Substitutions in a nanobody designed against PyrR

The starting design was a 126-residue nanobody (VHH) modelled against the bifunctional protein PyrR from Planctomycetota. All structures and binding effects described here were computed, and none was measured. Residues are numbered sequentially along each chain, not by an antibody scheme.

Target sequence: MKRILDAKGLSAAIDRMVDELAGVCPADLPWAVVGIRTRGVALAERVKAQLAAKTGRELPLGWLDITLYRDDLHEMEASPLVRQTKIDFDPTDMCIILVDDVLFTGRTIRAALGALGDYGRPKVVRLAVLVDRGHRELPIAADVVGCRIETRRDEVVEVSMSETDDGDEVVARPAGSGR

Starting design: EVQLVESGGGLVQAGGSLRLFCAASGFTFSNYEMAWLRQAPGKRREWVADIAKKDFTLYADSVKDRFTISRDNAKNTVSLQMNSLKPEDTAIYFCARYAGFDEYDPDSEGEEIAYWGQGTQVTVSS

This is the structural model for those sequences.
Amino acid sequence: MKRILDAKGLSAAIDRMVDELAGVCPADLPWAVVGIRTRGVALAERVKAQLAAKTGRELPLGWLDITLYRDDLHEMEASPLVRQTKIDFDPTDMCIILVDDVLFTGRTIRAALGALGDYGRPKVVRLAVLVDRGHRELPIAADVVGCRIETRRDEVVEVSMSETDDGDEVVARPAGSGR
Amino acid sequence: EVQLVESGGGLVQAGGSLRLFCAASGFTFSNYEMAWLRQAPGKRREWVADIAKKDFTLYADSVKDRFTISRDNAKNTVSLQMNSLKPEDTAIYFCARYAGFDEYDPDSEGEEIAYWGQGTQVTVSS
Repeated sequence: MKRILDAKGLSAAIDRMVDELAGVCPADLPWAVVGIRTRGVALAERVKAQLAAKTGRELPLGWLDITLYRDDLHEMEASPLVRQTKIDFDPTDMCIILVDDVLFTGRTIRAALGALGDYGRPKVVRLAVLVDRGHRELPIAADVVGCRIETRRDEVVEVSMSETDDGDEVVARPAGSGR
Repeated sequence: EVQLVESGGGLVQAGGSLRLFCAASGFTFSNYEMAWLRQAPGKRREWVADIAKKDFTLYADSVKDRFTISRDNAKNTVSLQMNSLKPEDTAIYFCARYAGFDEYDPDSEGEEIAYWGQGTQVTVSS
């Protein structure tokens, strides 16, 4: 197991992500923050709160369930659970700040863009991820990255946040070595 | 072997309350996010509530402010307190466990339910 970020490192990464988002989101558009279920929601809440404080903006917050948009849906061994997406605003003509904890192959983000499209047509989407671990299989890139790391394909990257876990940290470990 | 055993279901009048329990075994309970699902007659299984490894919770709009999910990591239990019950809440309720980091497709990021129990029937009469 290798610790990538401790609590101070994770806090600093989020602070920098918020500063960058303030610069890359078009100022003349309304903005909203959307987290990808489930672990991206807690991160999205932090990003929203800090971005609102930095910019003085009132930012709607939503979340997406991407189950029905997966490109491997027909190959799943168990019946997929469709959870509730919560988008209480019209994303059309907005800057949508899409938030996830880990960017890997890009397939989660492709599914999220599809799911978002059912609710409207954003003017722009800006992708923010806490960790880019490489191994892209699709031409997907984040606009804002908290931490870029190199991993083996068989490692897991575990993002812990005090809202959902026992504290803030990012670790990389071999699969099957759970703590 | 992962086992999830639900209990606490029954017949209740509209406006009443029930508390469901789920006993979990066969895995390190505190390492997994948990959920309650339900399936009404003739309908597809629907998500009710999530609880993260600690106390972060999310609820379906139809049950928000009436239902409370909780967990006790020392006892390996998940509970669902259901208040102000409506006939529409009549369903089989399932305790469920999300896939862990070792079990999930990294591209799916915890959106898969890996296991659920046999369920417990809740019937709300009008």

The binder sat on the target through its framework and all three binding loops (CDRs). Its CDR2 lay along the target's E163 to D165, while binder E33 and D50 paired with target R39 and R37, respectively. The framework met target W63 and the stretch from L81 to K86, and CDR3 reached target R70, T105 and R173. Each trial altered the best design so far, called the incumbent, and was compared with it.

In trial 1, where E33K was made, the binder's predicted affinity fell. The glutamate had formed a salt bridge with target R39, and the lysine variant could not be placed reliably on the target. Repulsion between lysine and that arginine was a plausible cause.

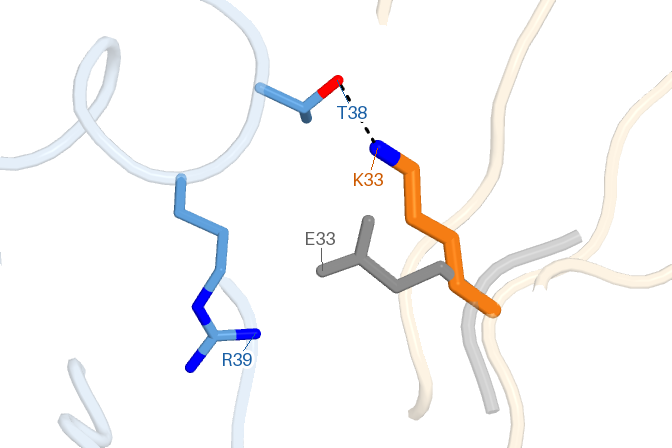
E33K beside target T38 and R39, with the old side chain in gray, the new one in orange and target residues in blue. These views use one predicted model apiece and draw its polar contacts as dashes; some don't hold up in repeat predictions, and the text doesn't count them.

The predicted effect of P106L in trial 2 was that binding became neither stronger nor weaker. Proline and leucine both only grazed target F104, so the larger CDR3 side chain apparently found little to grip. Binder D107 lost a backbone hydrogen bond to target T108, and the substitution was not kept.

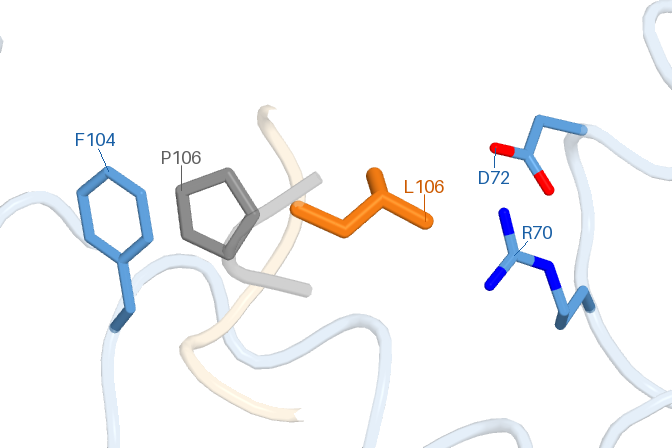
P106L with target R70, D72 and F104.

Owing to A52D, the modelled interaction was undermined in trial 3. The CDR2 alanine had rested against target T164, whereas the aspartate variant had no dependable binding mode. A carboxylate may have been costly to bury beside this acidic target loop.

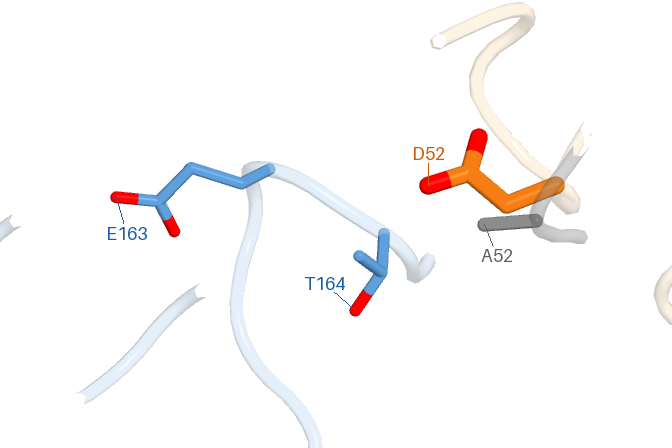
A52D with target E163 and T164.

In trial 4, D107N left predicted binding essentially where it was. The CDR3 aspartate had hydrogen-bonded to target T105 and T108, while asparagine only brushed target F104 and R153. The binder shifted and made new contacts, including its P106 with target A175 and its E109 with target F104, which may have offset the loss. The incumbent was retained.

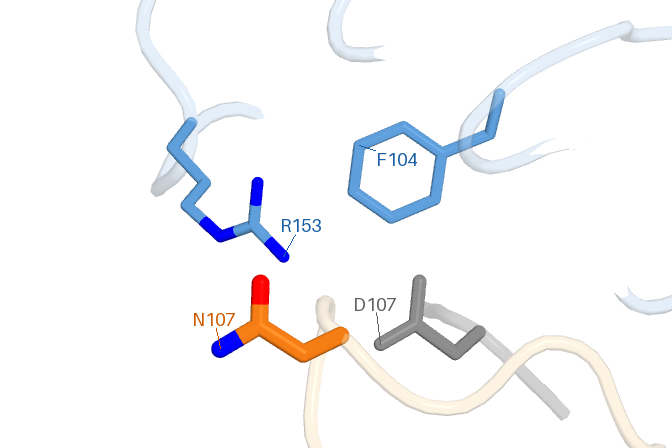
D107N with target F104 and R153, the old binder overlaid on the new pose.

Binding after K53D and E112D, made together in trial 5, was predicted to be weaker. Binder K53 in CDR2 had formed a salt bridge with target D165, and binder E112 in CDR3 another with target R70. The variant's placement was uncertain, and this trial could not separate the two effects.

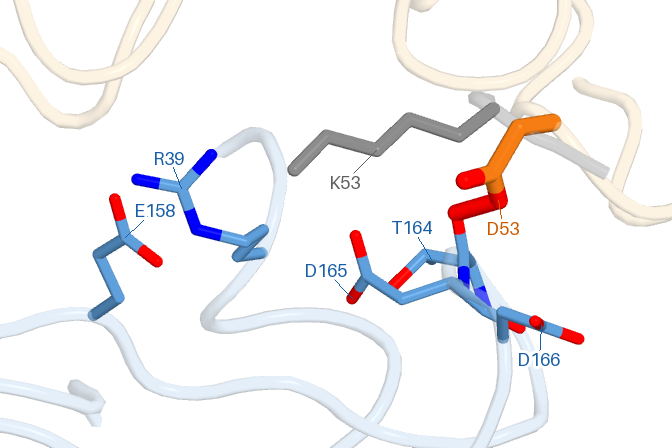
K53D with target R39, E158, T164, D165 and D166.

Where A52Y was made, in trial 6, predicted affinity climbed. Tyrosine kept the alanine's contact with target T164 and also reached target T38, lying against it and hydrogen-bonding to its backbone. A large neutral ring with a hydroxyl seemed to suit this site, bridging two target loops without the charge that aspartate had brought. This design became the incumbent.

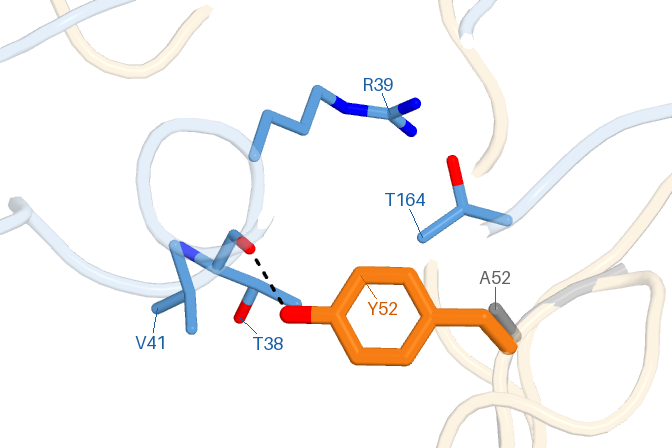
A52Y with target T38, R39, V41 and T164.

The expected effect of K53D alone, in trial 7, was weaker binding. Lysine had provided the salt bridge to target D165 and a backbone hydrogen bond with target T164, and the aspartate variant gave no trustworthy pose. Although lysine also lay close to target R39, the result suggested that complementing the acidic loop mattered more.

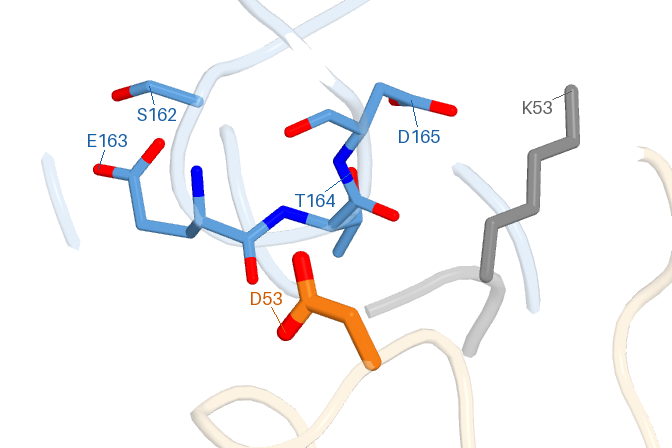
K53D with target S162 to D165, the variant overlaid on the earlier design's pose.

With L58R in trial 8, the modelled interaction was severely undermined. This CDR2 leucine had lain against target W63, and with arginine the binder could not be positioned with confidence. A long cation probably fitted poorly on a hydrophobic patch that had target R37 nearby.

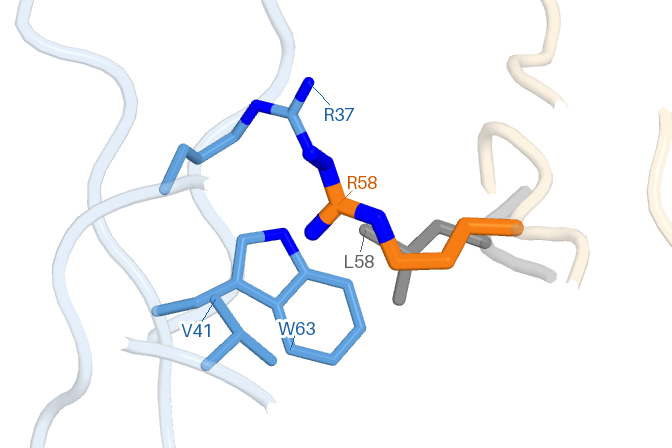
L58R with target R37, V41 and W63.

In trial 9, L58T pushed predicted binding downward. No reliable arrangement emerged, so threonine's contacts were unknown. Being shorter and more polar than leucine, it presumably covered target W63 less well.

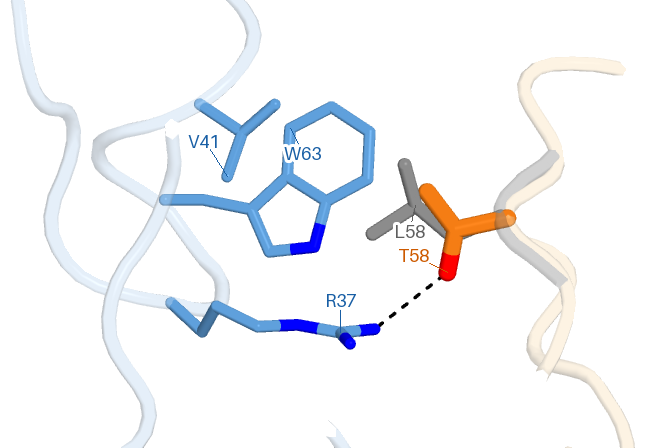
L58T with target R37, V41 and W63.

Binding after E33P in trial 10 was computed to be about the same. Proline made no consistent contact, so the CDR1 salt bridge to target R39 disappeared, as did one between binder D61 and target K86. An unfavorable approach to target D165 went too. The earlier E33K result therefore seemed to reflect the added positive charge more than the missing glutamate. The incumbent kept E33.

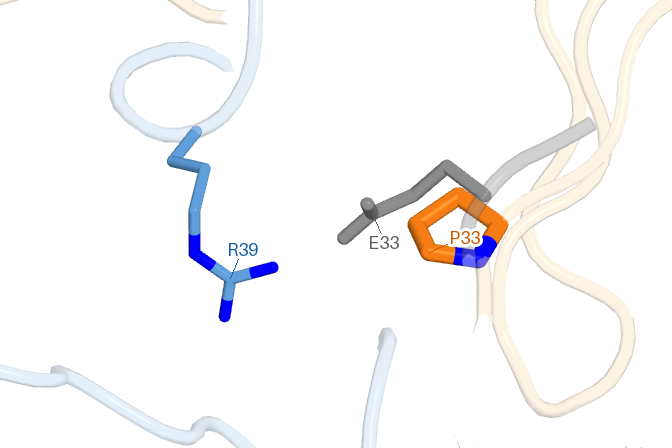
E33P with target R39.

Where L58I was made, in trial 11, predicted affinity was preserved. Isoleucine held the contact with target W63 and also touched target V41, consistent with a need for a hydrophobic side chain of about leucine's size. Leucine stayed in the incumbent.

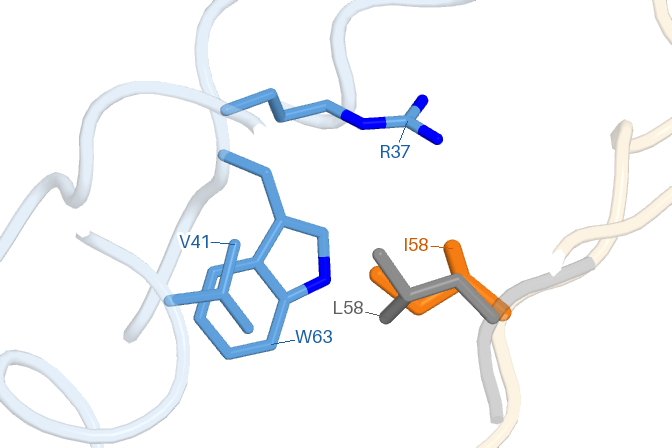
L58I with target R37, V41 and W63.

The predicted effect of D55Y in trial 12 was little change in binding. The CDR2 aspartate had no persistent contact, whereas tyrosine lay against target S162 and E163. The binder moved, its D50 gaining a salt bridge with target R83 while its F101 left target R39 and V156. Gains and losses may have cancelled, and the substitution was not carried forward.

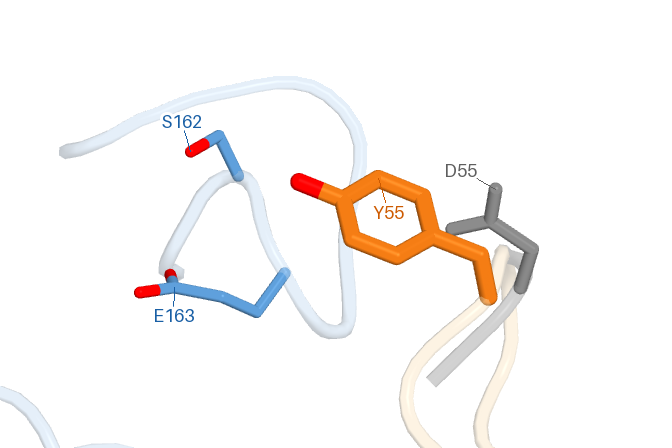
D55Y with target S162 and E163.

Owing to F101Y, the modelled interaction was reinforced in trial 13. The CDR3 ring still lay against target R39, V156 and E158, and tyrosine added hydrogen bonds to R39 and the backbone of target V159. Its hydroxyl appeared to satisfy polar groups at the edge of a site the ring already fitted. This design, which also carried A52Y, became the incumbent.

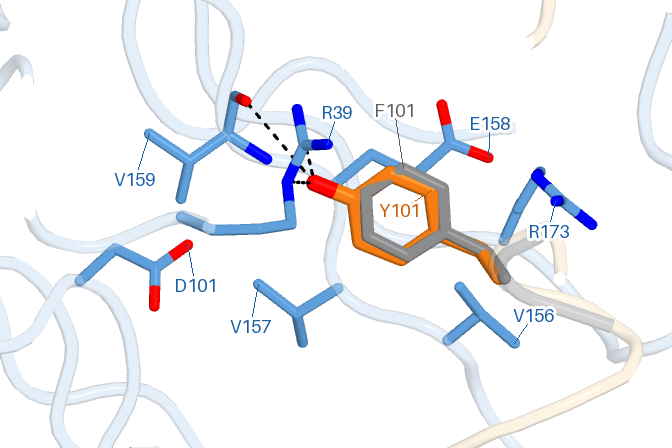
F101Y with target residues including R39, V156, E158 and V159.

In trial 14, E111V moved predicted binding downward. The CDR3 glutamate had contacted target M76 and E77, hydrogen-bonding to the latter's backbone. Valine instead met target T67 and formed a backbone hydrogen bond with target L81. The accompanying shift cost binder Y101 its packing against target R39, V156 and E158, which may have outweighed the new contacts.

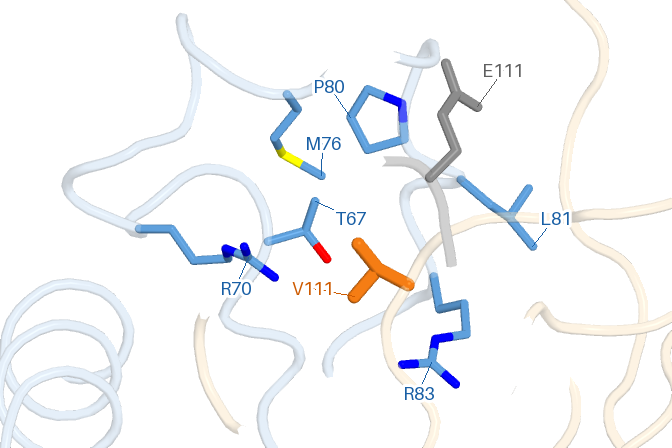
E111V with target residues including T67, M76 and L81, the old binder overlaid on the new pose.

Binding after L58P in trial 15 was predicted to be weaker. Proline gave up target W63 and only skimmed target R37, and binder K54 lost its hydrogen bonds to the backbone of target S162 and T164. Proline's rigid ring may have disturbed CDR2 as well as leaving the hydrophobic patch uncovered.

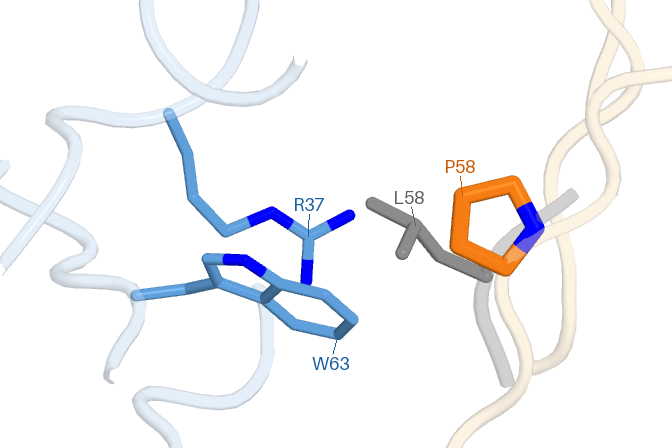
L58P with target R37 and W63.

Where Y52Q and K54N were made together, in trial 16, predicted affinity dropped steeply. Glutamine made only glancing contact with target T38 and T164 and lacked tyrosine's hydrogen bond. Asparagine bonded to the backbone of target S162, E163 and D165, but lost lysine's backbone pairing with T164. The binder shifted, and its K53 also lost its bond to T164. CDR2 thus seemed to have been unseated, though neither substitution could be blamed alone.

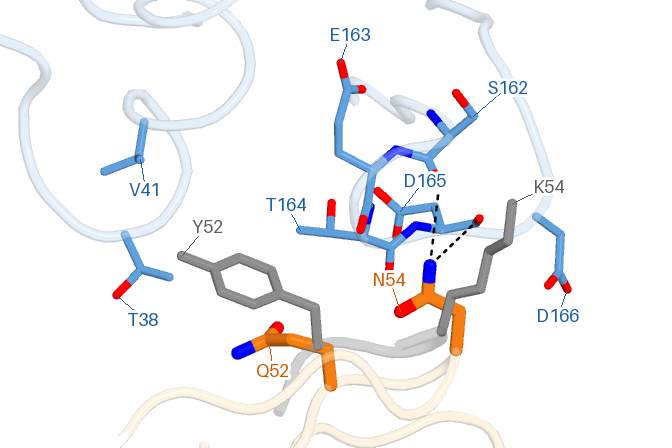
Y52Q and K54N with target T38, V41 and S162 to D166.

The expected effect of F56N in trial 17 was weaker binding. The CDR2 phenylalanine had spanned target V41 and E45 on a helix and E163 and T164 on a loop, while asparagine scarcely reached E163. Binder Y52 also lost its hydrogen bond to target T38. The small amide probably could not fill the space between helix and loop.

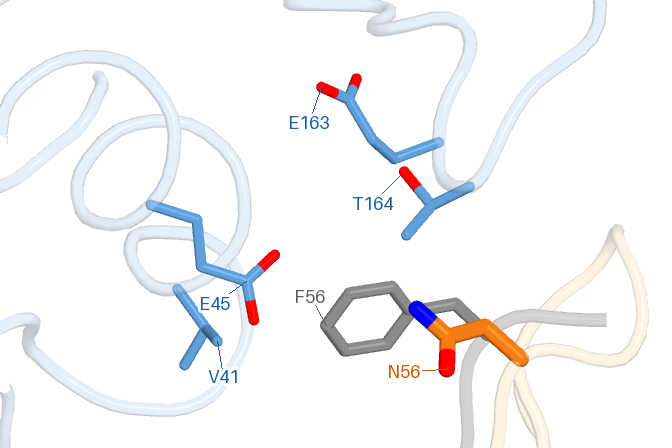
F56N with target V41, E45, E163 and T164.

With Y104Q and P106Y, both in CDR3, the modelled interaction was reinforced in trial 18. Binder Y104 had lain against target R70 and hydrogen-bonded to it, whereas glutamine made no lasting contact. Binder P106, whose backbone in the incumbent bonded to target R70 and T108, gave way to a tyrosine that settled against target R70, D71, D72 and R107 and hydrogen-bonded to D71. Broader coverage of this charged loop could explain the gain, but neither substitution was tested alone. Both were carried forward.

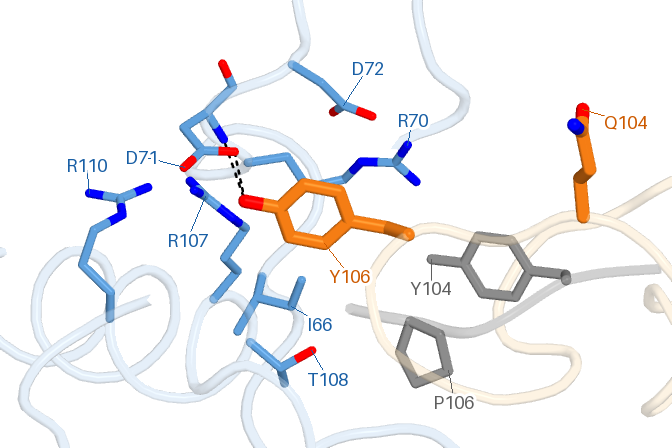
Y104Q and P106Y with target residues including R70, D71, D72, R107 and T108.

The best design overall combined A52Y, F101Y, Y104Q and P106Y. It was predicted to bind far better than the starting design, with moderate confidence in its modelled interface.

Final design: EVQLVESGGGLVQAGGSLRLFCAASGFTFSNYEMAWLRQAPGKRREWVADIYKKDFTLYADSVKDRFTISRDNAKNTVSLQMNSLKPEDTAIYFCARYAGYDEQDYDSEGEEIAYWGQGTQVTVSS

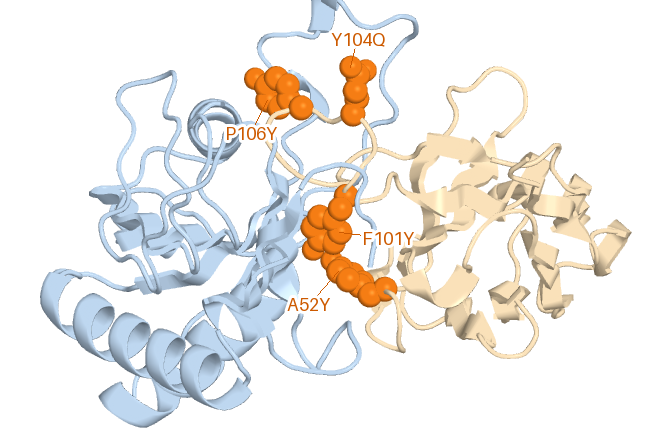
The whole final complex, with the target in pale blue, the binder in pale orange and side chains that differ from the start as orange spheres.

The predictions favored a binder with CDR2 seated against the target's S162 to D165 loop and the neighboring V41 and W63. On the binder, this meant tyrosine at 52 to reach the backbone of target T38, lysine at 53 opposite target D165, an aromatic ring at 56, and leucine or isoleucine at 58. In CDR3 they favored tyrosines that both packed and hydrogen-bonded: one at 101 beside target V156 to V159, and one at 106, introduced with glutamine at 104, on target R70 to D72. Binder W47, D50, D61 and D102 also contacted the target in the starting and final models, but were never varied.

The predictions disfavored lysine at binder position 33, aspartate at 52 or 53, a small polar residue at 56, arginine, threonine or proline at 58, valine at 111, and the pairing of Y52Q with K54N. Added contacts brought no predicted gain when the binder shifted and gave up others. The favored designs extended their reach with neutral aromatic side chains while keeping the existing pose.